The YwqK family antitoxin from Bacillales poses a mixed chemical problem. Its strands display aromatic and aliphatic side chains that invite burial, but these lie beside an acidic loop and scattered basic residues. A binder has to cover the greasy surface while finding partners for the polar groups around it.

Target sequence: MGGKILSREYVMKNGMIFGENFGYGGDDYDSFIVEYDQDNNEHLFTGIIYDCYENGNLASYYMVKSGIKDGEMVQFYPNGQVKKIKHLDKNTLEGKQKEFYENGVLKLVEYRVLGRLVSFKKYDLQGNVLEEKKESMESDLT

Starting minibinder, 94 residues: RRPRRPLPRFTDDPPLRIEPIEDPGAPPGSARISGSGSPAEKRDAEAAFRALAARAKKLSRPEAFRRLDAFEIRFNIALTDEQQDAHLDFLLAQ

A model of the two together, with the target as the first chain:
């Protein structure tokens, strides 16, 4: 897992800003993220979609492959600090998910397999564990 | 040609919340959608949840769970573990 947070510069250079040029469509159930062309035809989107706060800071980005969220979804606070990192395998949460307080201190770590929550730890601002769920040793690693 | 179905703005605070309606008199897949989202987003979420419920009876529990995850991500809905399990049980019972 890369788990890397893309820089603001990379995202804005290589991604596309959120707007009315995107929608859900692509089949009879509107299942896929599509981009509209000038004739209003739908095309499955592959790439990075991002959004910004009014102050210009990155608010969020996520990765899309053939109209399906696949890769990292990252949310930021208005001050530019990371708020949430989600890892998706074809629209499904997979692996480590992290949340942070506004000052950058880790707030929550979850581990998911095929979308199921397997374990988590929740922390206070001093790094003390407030709550946790431990995974069974045999089920975690096999 | 059907109207465009715009993406919801992906915000940090989930704009929508979902509560399945367990009343036996309610149509299958019925749910109450609340929160700060637009009326159009709420209608879209309701329709998508009904469609999910219709498909779920043909799916294994892991497959249904993956689609519930995709639904939550599409509409920016946050569910606790307990809510996920309850919603999944609801969907599979339809």
């Amino acid at each position: 897992m890369g788990g890397k947070i893309l820089s603001r510069e990379y995202v804005m250079k290589n991604g596309m800003i959120f707007g009315e040029n995107f929608g859900y469509g692509g089949d009879d159930y509107d299942s896929f993220i599509v981009e509209y062309d000038q004739d209003n035809n739908e095309h499955l989107f592959t790439g990075i979609i991002y959004d910004c706060y009014e102050n210009g800071n990155l608010a969020s980005y996520y990765m899309v492959k053939s109209g399906i969220k696949d890769g990292e979804m990252v949310q930021f606070y208005p001050n530019g600090q990371v708020k949430k990192i989600k890892h998706l395998d074809k629209n499904t949460l997979e692996g480590k998910q992290k949340e942070f307080y506004e000052n950058g201190v880790l707030k929550l770590v979850e581990y998911r397999v095929l979308g199921r929550l397997v374990s988590f730890k929740k922390y206070d601002l001093q790094g003390n564990v407030l709550e946790e769920k431990k995974e069974s040793m045999e089920s975690d690693l096999t | 040609r059907r109207p465009r179905r715009p993406l919801p703005r992906f915000t940090d605070d989930p704009p929508l919340r979902i509560e399945p309606i367990e009343d036996p008199g309610a149509p299958p897949g019925s749910a109450r959608i609340s929160g700060s989202g637009s009326p159009a987003e709420k209608r879209d979420a309701e329709a998508a949840f009904r469609a999910l419920a219709a498909r779920a009876k043909k799916l294994s529990r892991p497959e249904a769970f993956r689609r519930l995850d995709a639904f939550e991500i599409r509409f920016n809905i946050a569910l606790t573990d307990e809510q996920q399990d309850a919603h999944l049980d609801f969907l599979l019972a339809q």

The binder lays its N-terminal loop across the target's strands, with helices 2 and 3 meeting the surface nearby. All structures and binding effects here come from evaluating computed models, and none is measured. Residues belong to the binder unless assigned to the target.

## Design 1: P8V/D69N

P8, in the N-terminal loop, rests against target Y24, while D69 in helix 2 grazes target N91, T92, L93 and G115. In simulations of the complex, the variant is predicted to bind far more favorably than the starting design, and it becomes the current lead. V8 only brushes target F18, but N69 hydrogen-bonds to the backbone of target L93. An amide can donate a hydrogen bond where a carboxylate cannot, which may explain the gain, although neither swap is tested alone.

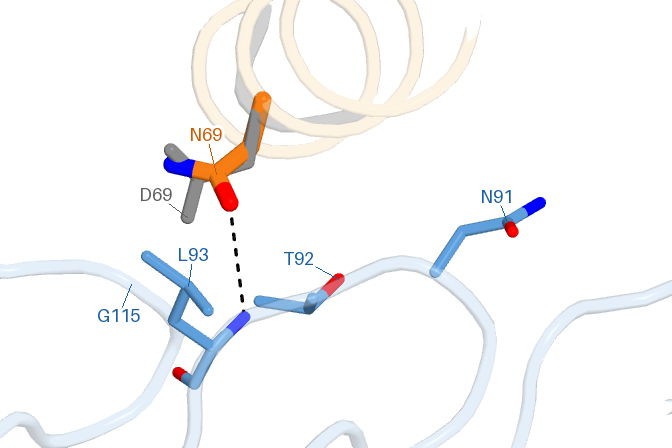
D69N beside target N91, T92, L93 and G115, with the old side chain gray, the new one orange and target residues blue. Only one of the repeated predictions is pictured each time, with dashes for its possible hydrogen bonds; a bond that most other predictions lack is treated as absent in the text.

## Design 2: L7T/N69V

Loop residue L7 nestles among target F18, F22, G23, Y24 and I33, and N69 bonds to the backbone of target L93. Our model estimates that the swaps greatly diminish binding. No reliable placement emerges, so I can only suspect that threonine covers the greasy patch poorly or that the missing amide matters.

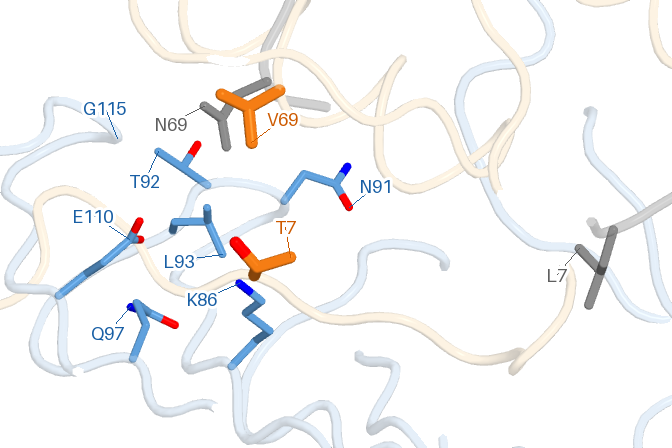
L7T/N69V laid onto the earlier pose, with target K86, N91, T92, L93, Q97, E110 and G115.

## Design 3: R4Y/N69R

In the loop, R4 lies against target Y36 and hydrogen-bonds to target N40 and the target's E20 backbone. N69 holds the backbone of target L93. One would expect this variant to bind much more weakly than the current lead. Its docking is too uncertain to interpret, though both swaps could disturb hydrogen bonds that depend on side-chain reach.

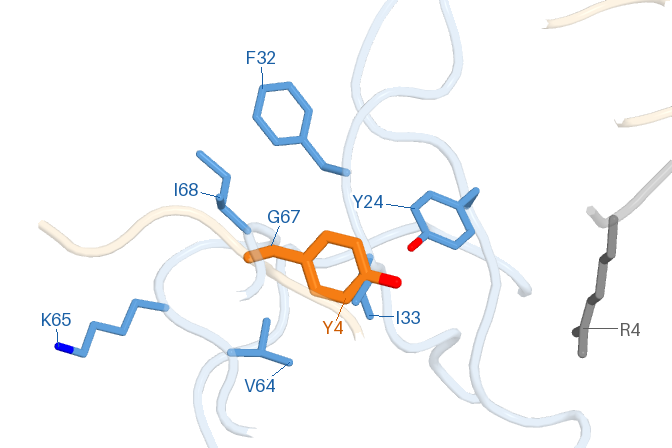
R4Y laid onto the earlier pose, near target Y24, F32, I33, V64, K65, G67 and I68.

## Design 4: R5Y/D13Y

R5 pairs its backbone with that of target Y24 and forms a salt bridge to target D30. D13, further along the loop, has no lasting partner. With these swaps, the binder is predicted to engage the target far less readily. The model settles on no trustworthy arrangement, but losing a positive charge beside the target's acidic loop is a reasonable suspect.

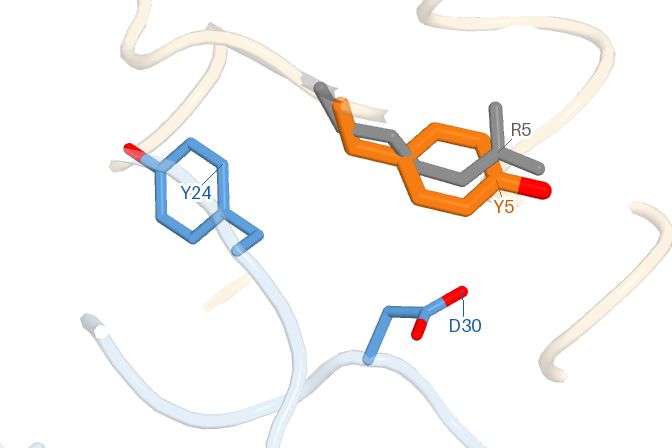
R5Y with target Y24 and D30.

## Design 5: R9A/R66K

Loop residue R9 leans on target F18 and pairs with target D51, while R66 in helix 2 hydrogen-bonds to target T92. The modelled variant is likely to bind far less avidly than the current lead. A9 merely skims target F18, and K66 finds no stable partner despite keeping the charge. Either the lost salt bridge or the lost hydrogen bond could be responsible.

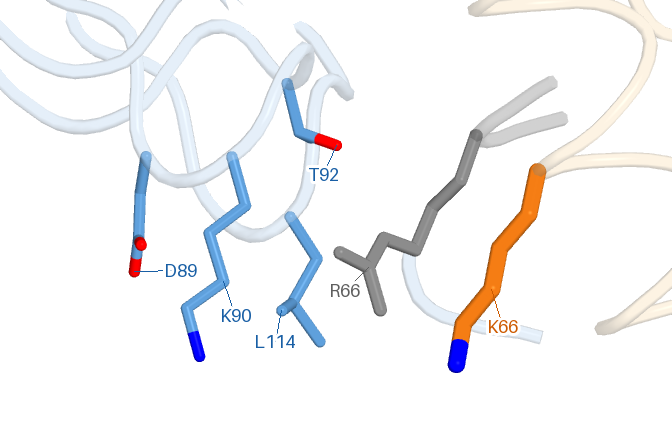
R66K with target D89, K90, T92 and L114.

## Design 6: P39D/L92F

P39 in helix 1 and L92 in helix 3 make no sustained contact with the target. With both swaps in place, the binder plausibly binds better, according to the model, and this becomes the current lead. Neither new side chain engages the target, so the contacts leave the gain unexplained.

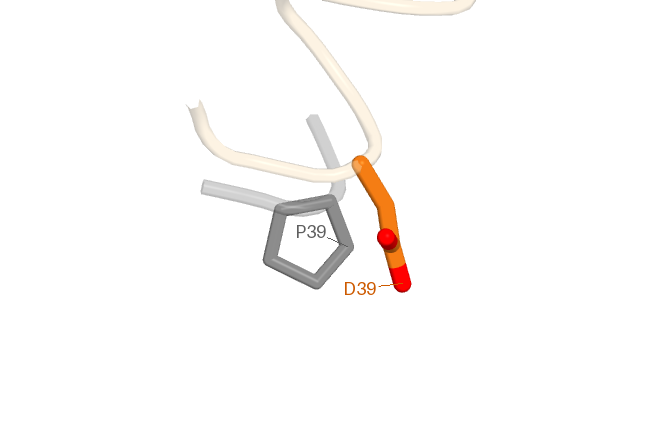
P39D, with no target residue near enough to draw.

## Design 7: A26L/S36P

A26 and S36 are loop residues without regular target partners. In simulations, the variant is predicted to bind more favorably than the current lead and so replaces it, carrying P8V/D69N and P39D/L92F along. L26 and P36 stay off the interface, but R5 leaves target D30 and gains hydrogen bonds to the backbone of target Y24 and G25. Any benefit seems indirect, perhaps through proline stiffening its loop.

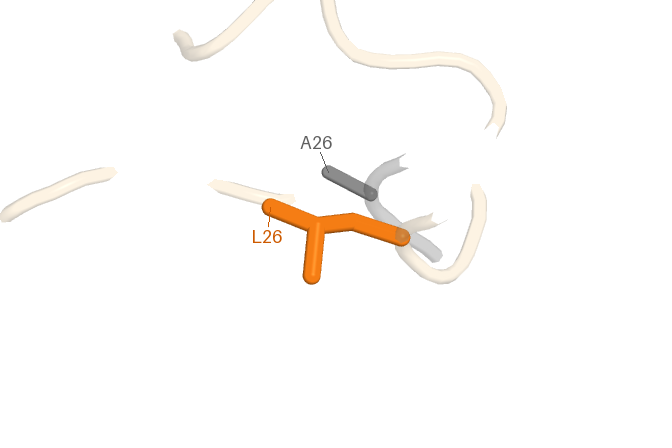
A26L, with no target residue within drawing range.

## Design 8: R9A/R66A

R9 bridges to target D51, and R66 hydrogen-bonds to target T92. Our model estimates that trimming both to alanine sharply diminishes binding. A9 still touches target F18 and A66 touches target T92, but the polar links vanish, and R5 slips back to target D30. Simple contact apparently cannot replace what these arginines supply, though their shares remain unresolved.

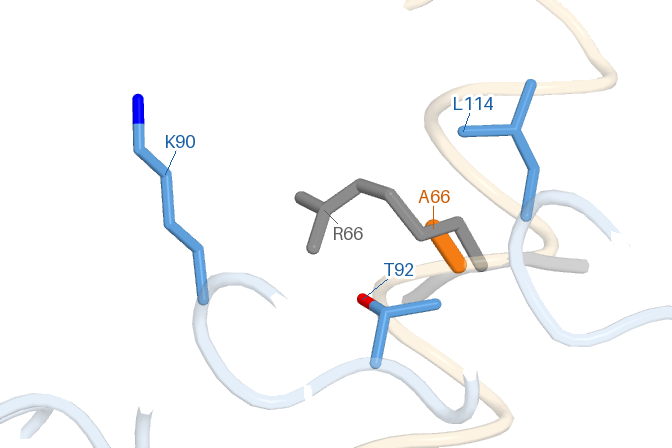
R66A with target K90, T92 and L114.

## Design 9: P6F/D81E

Loop residue P6 grazes target Y24, and D81 in helix 3 sits against target L117. One would expect the variant to bind far more weakly than the current lead. F6 packs against target Y24 and E81 pairs with target K133, yet the binder shifts, losing hydrogen bonds from R4 and R5 to the target backbone. The new contacts may come at the expense of the overall fit.

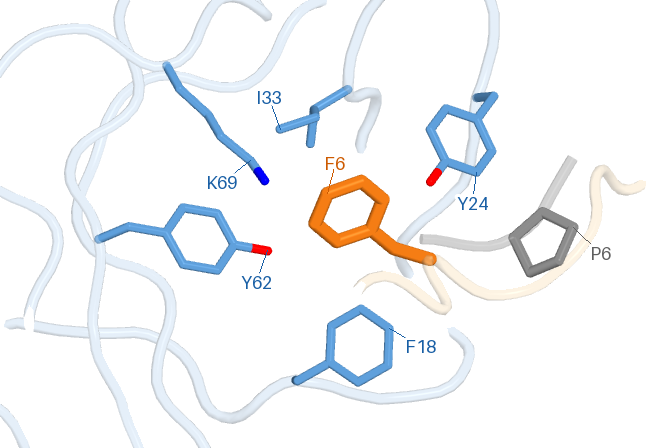
P6F with target F18, Y24, I33, Y62 and K69.

## Design 10: R5H/R67Y

R5 hydrogen-bonds along the target backbone from Y24 to D27 and pairs with target D28. R67 in helix 2 bonds to target Y29 and bridges to target D30. After these swaps, the binder is predicted to bind less readily. The pose moves, H5 hydrogen-bonds to target D30, and Y67 only brushes target S31. Neither ring probably matches arginine's reach and charge at this acidic loop.

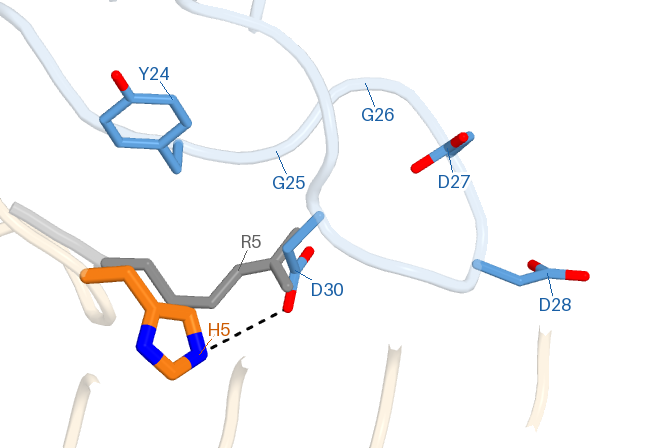
R5H with target Y24, G25, G26, D27, D28 and D30.

## Design 11: R1A/V8I

At the chain's tip, R1 just reaches target N40, while V8 lightly touches target F18. The modelled variant is likely to bind about as well as the current lead, which stays. A1 has no persistent contact, I8 behaves like valine, and R2 loses its salt bridge to target E42. These peripheral contacts appear to contribute little.

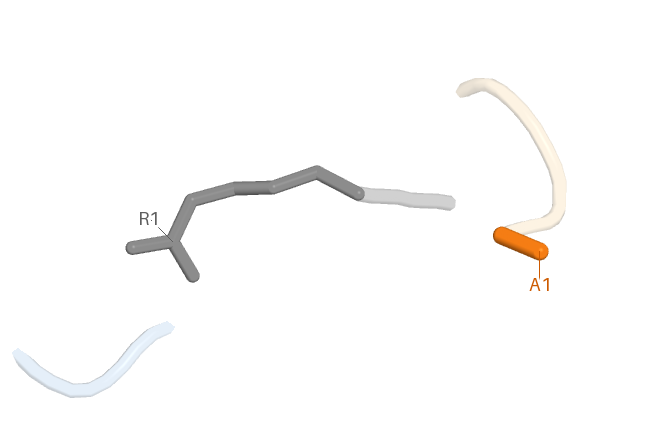
R1A, with the old binder laid onto the new pose and no target residue close enough to show.

## Design 12: R2N/R67F

Loop residue R2 pairs with target E42, and R67 holds target Y29 and D30. With these swaps modelled, the binder plausibly binds much worse. Neither replacement keeps a target partner, and R5 loses hydrogen bonds to the target backbone. Since the R2 bridge disappears harmlessly in design 11, I suspect R67F, whose ring offers neither charge nor hydrogen bonds.

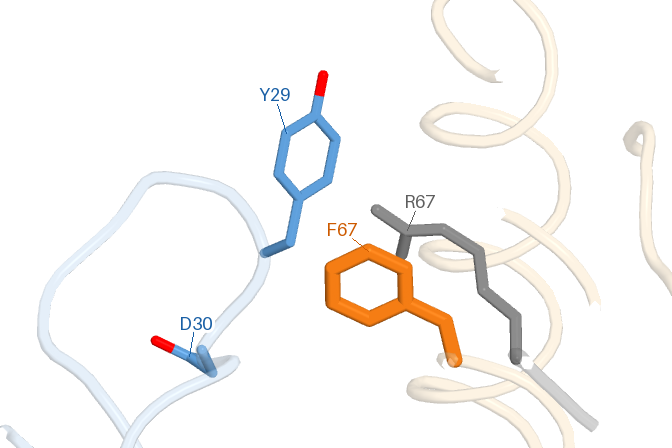
R67F with target Y29 and D30.

## Design 13: L7E/R74I

L7 covers the hydrophobic patch around target F22, while R74 in helix 2 lies on target Y24 and hydrogen-bonds to target S31. In simulations, the variant is predicted to bind far less favorably than the current lead. The binder moves, leaving E7 unpartnered and I74 against target G47, M63 and K65. Burying a carboxylate in that patch should be costly, although the R74 swap may also contribute.

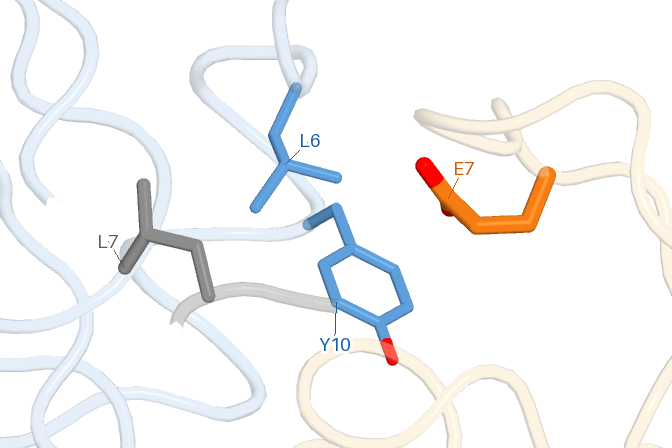
L7E with target L6 and Y10, the old binder laid onto the new pose.

## Design 14: R66F/R74L

These helix 2 arginines hydrogen-bond to target T92 and S31, respectively. Our model estimates that the swaps strongly diminish binding. In a shifted pose, F66 skims target K90 and T92, while L74 retains packing against target Y24. Neither side chain can donate a hydrogen bond, which may loosen the helix's seating.

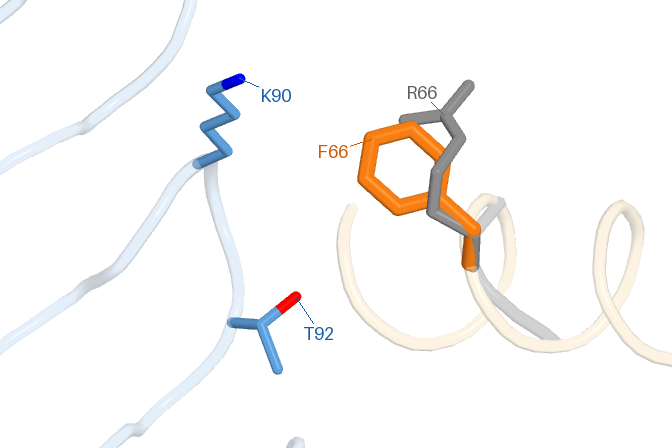
R66F with target K90 and T92, the old binder laid onto the new pose.

## Design 15: R5A/R74I

R5 grips the target's acidic loop, and R74 contacts target Y24 and S31. One would expect this variant to bind more weakly than the current lead. Both arginines' polar side-chain contacts go, but A5 keeps its backbone pairing with target Y24, which also gains backbone hydrogen bonds from I74 and V8 and packing from F75. These additions may cushion the loss.

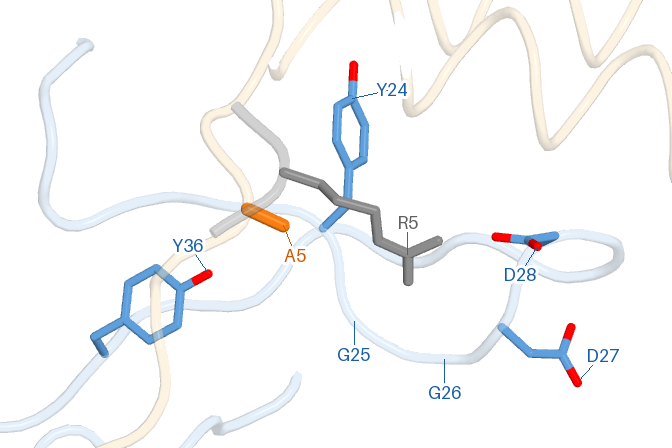
R5A with target Y24, G25, G26, D27, D28 and Y36.

## Design 16: F10I/R74F

Loop residue F10 rests on target M73, and R74 spans target Y24 and S31. With this pair swapped, the binder is computed to bind far less readily. I10 touches target Y62, M73 and Q75, while F74 stays on target Y24 without bonding to target S31. R5 also loses hydrogen bonds to the target backbone, so wider packing seemingly fails to repay the polar losses.

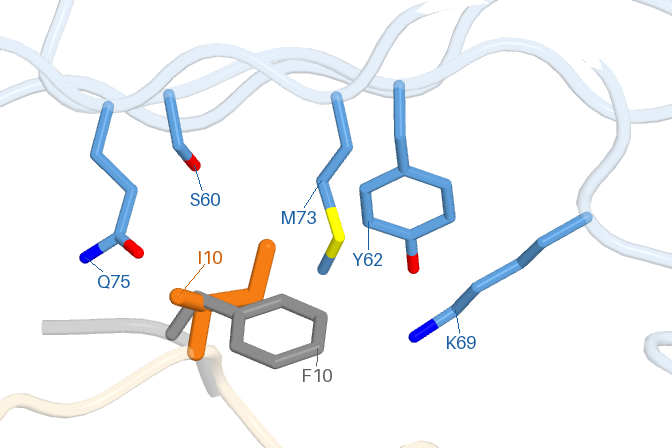
F10I with target S60, Y62, K69, M73 and Q75.

## Design 17: R5H/I73S

R5 lines the target's acidic loop. I73 in helix 2 packs against target L88 and L93, its backbone bonding to target K69. The modelled variant is likely to bind much less avidly than the current lead. The pose shifts, with H5 bonding to target D30 and S73 adding a hydrogen bond to target K69 but abandoning the leucines. Design 10 also carries R5H and suffers less, suggesting that this hydrophobic packing matters.

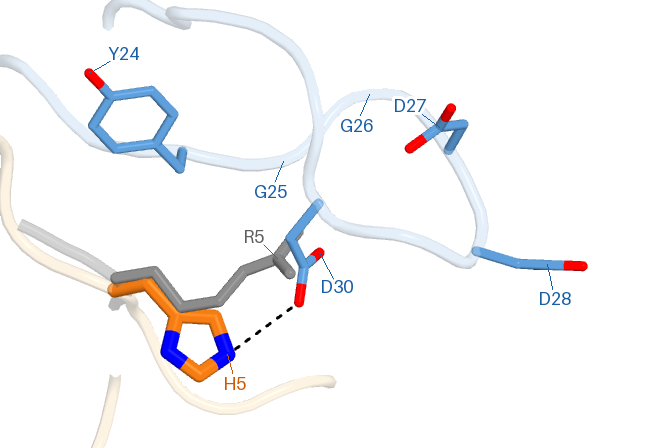
R5H beside target Y24 through D28, and target D30.

## Design 18: R55E/R67S

R55 in helix 1 lies against target Y29, and R67 engages target Y29 and D30. With these swaps in the model, the binder plausibly binds far worse. Neither E55 nor S67 holds the target, and R2 and R5 turn to target D30 instead. Removing positive charge while adding a carboxylate probably suits this acidic region poorly.

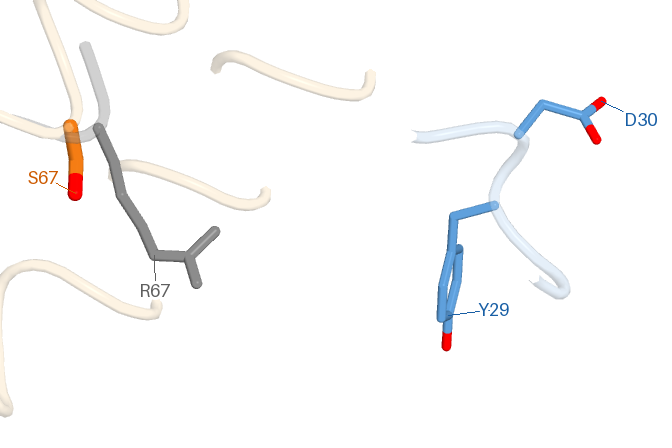
R67S with target Y29 and D30.

## What this target wants

The best design overall carries P8V/A26L/S36P/P39D/D69N/L92F. It is predicted to bind far better than the start, with a confidently modelled interface.

Final sequence: RRPRRPLVRFTDDPPLRIEPIEDPGLPPGSARISGPGSDAEKRDAEAAFRALAARAKKLSRPEAFRRLNAFEIRFNIALTDEQQDAHLDFLFAQ

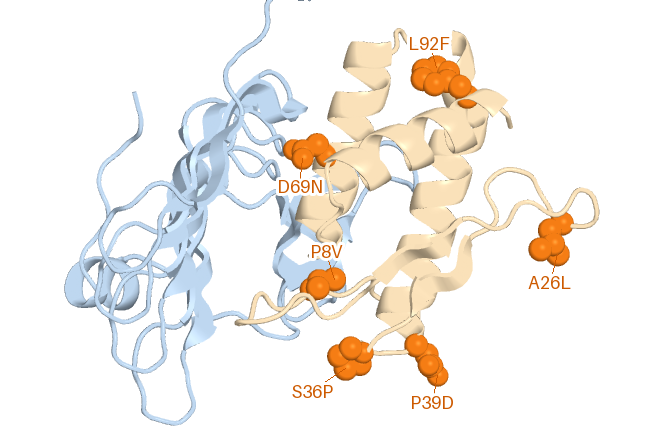
The final complex, with the target pale blue, the binder pale orange and side chains that differ from the start as orange spheres.

The predictions favor hydrophobic anchors surrounded by well-placed hydrogen-bond donors, although paired swaps make each position's role an inference. Aliphatic side chains suit L7, on the patch around target F18, F22 and I33, and I73, against target L88 and L93. F10 supplies further packing on target M73, and a small amide at position 69 suits the backbone of target L93.

Arginine is favored at positions 5 and 67, facing the target's acidic loop, and at 9, 66 and 74, facing target D51, T92 and S31, respectively. The models argue against replacing these with short or hydrophobic residues, making the anchors polar, or adding contacts that displace the binder. Position 1 appears tolerant and position 8 accepts valine or isoleucine, while positions off the interface can improve predicted binding without touching the target.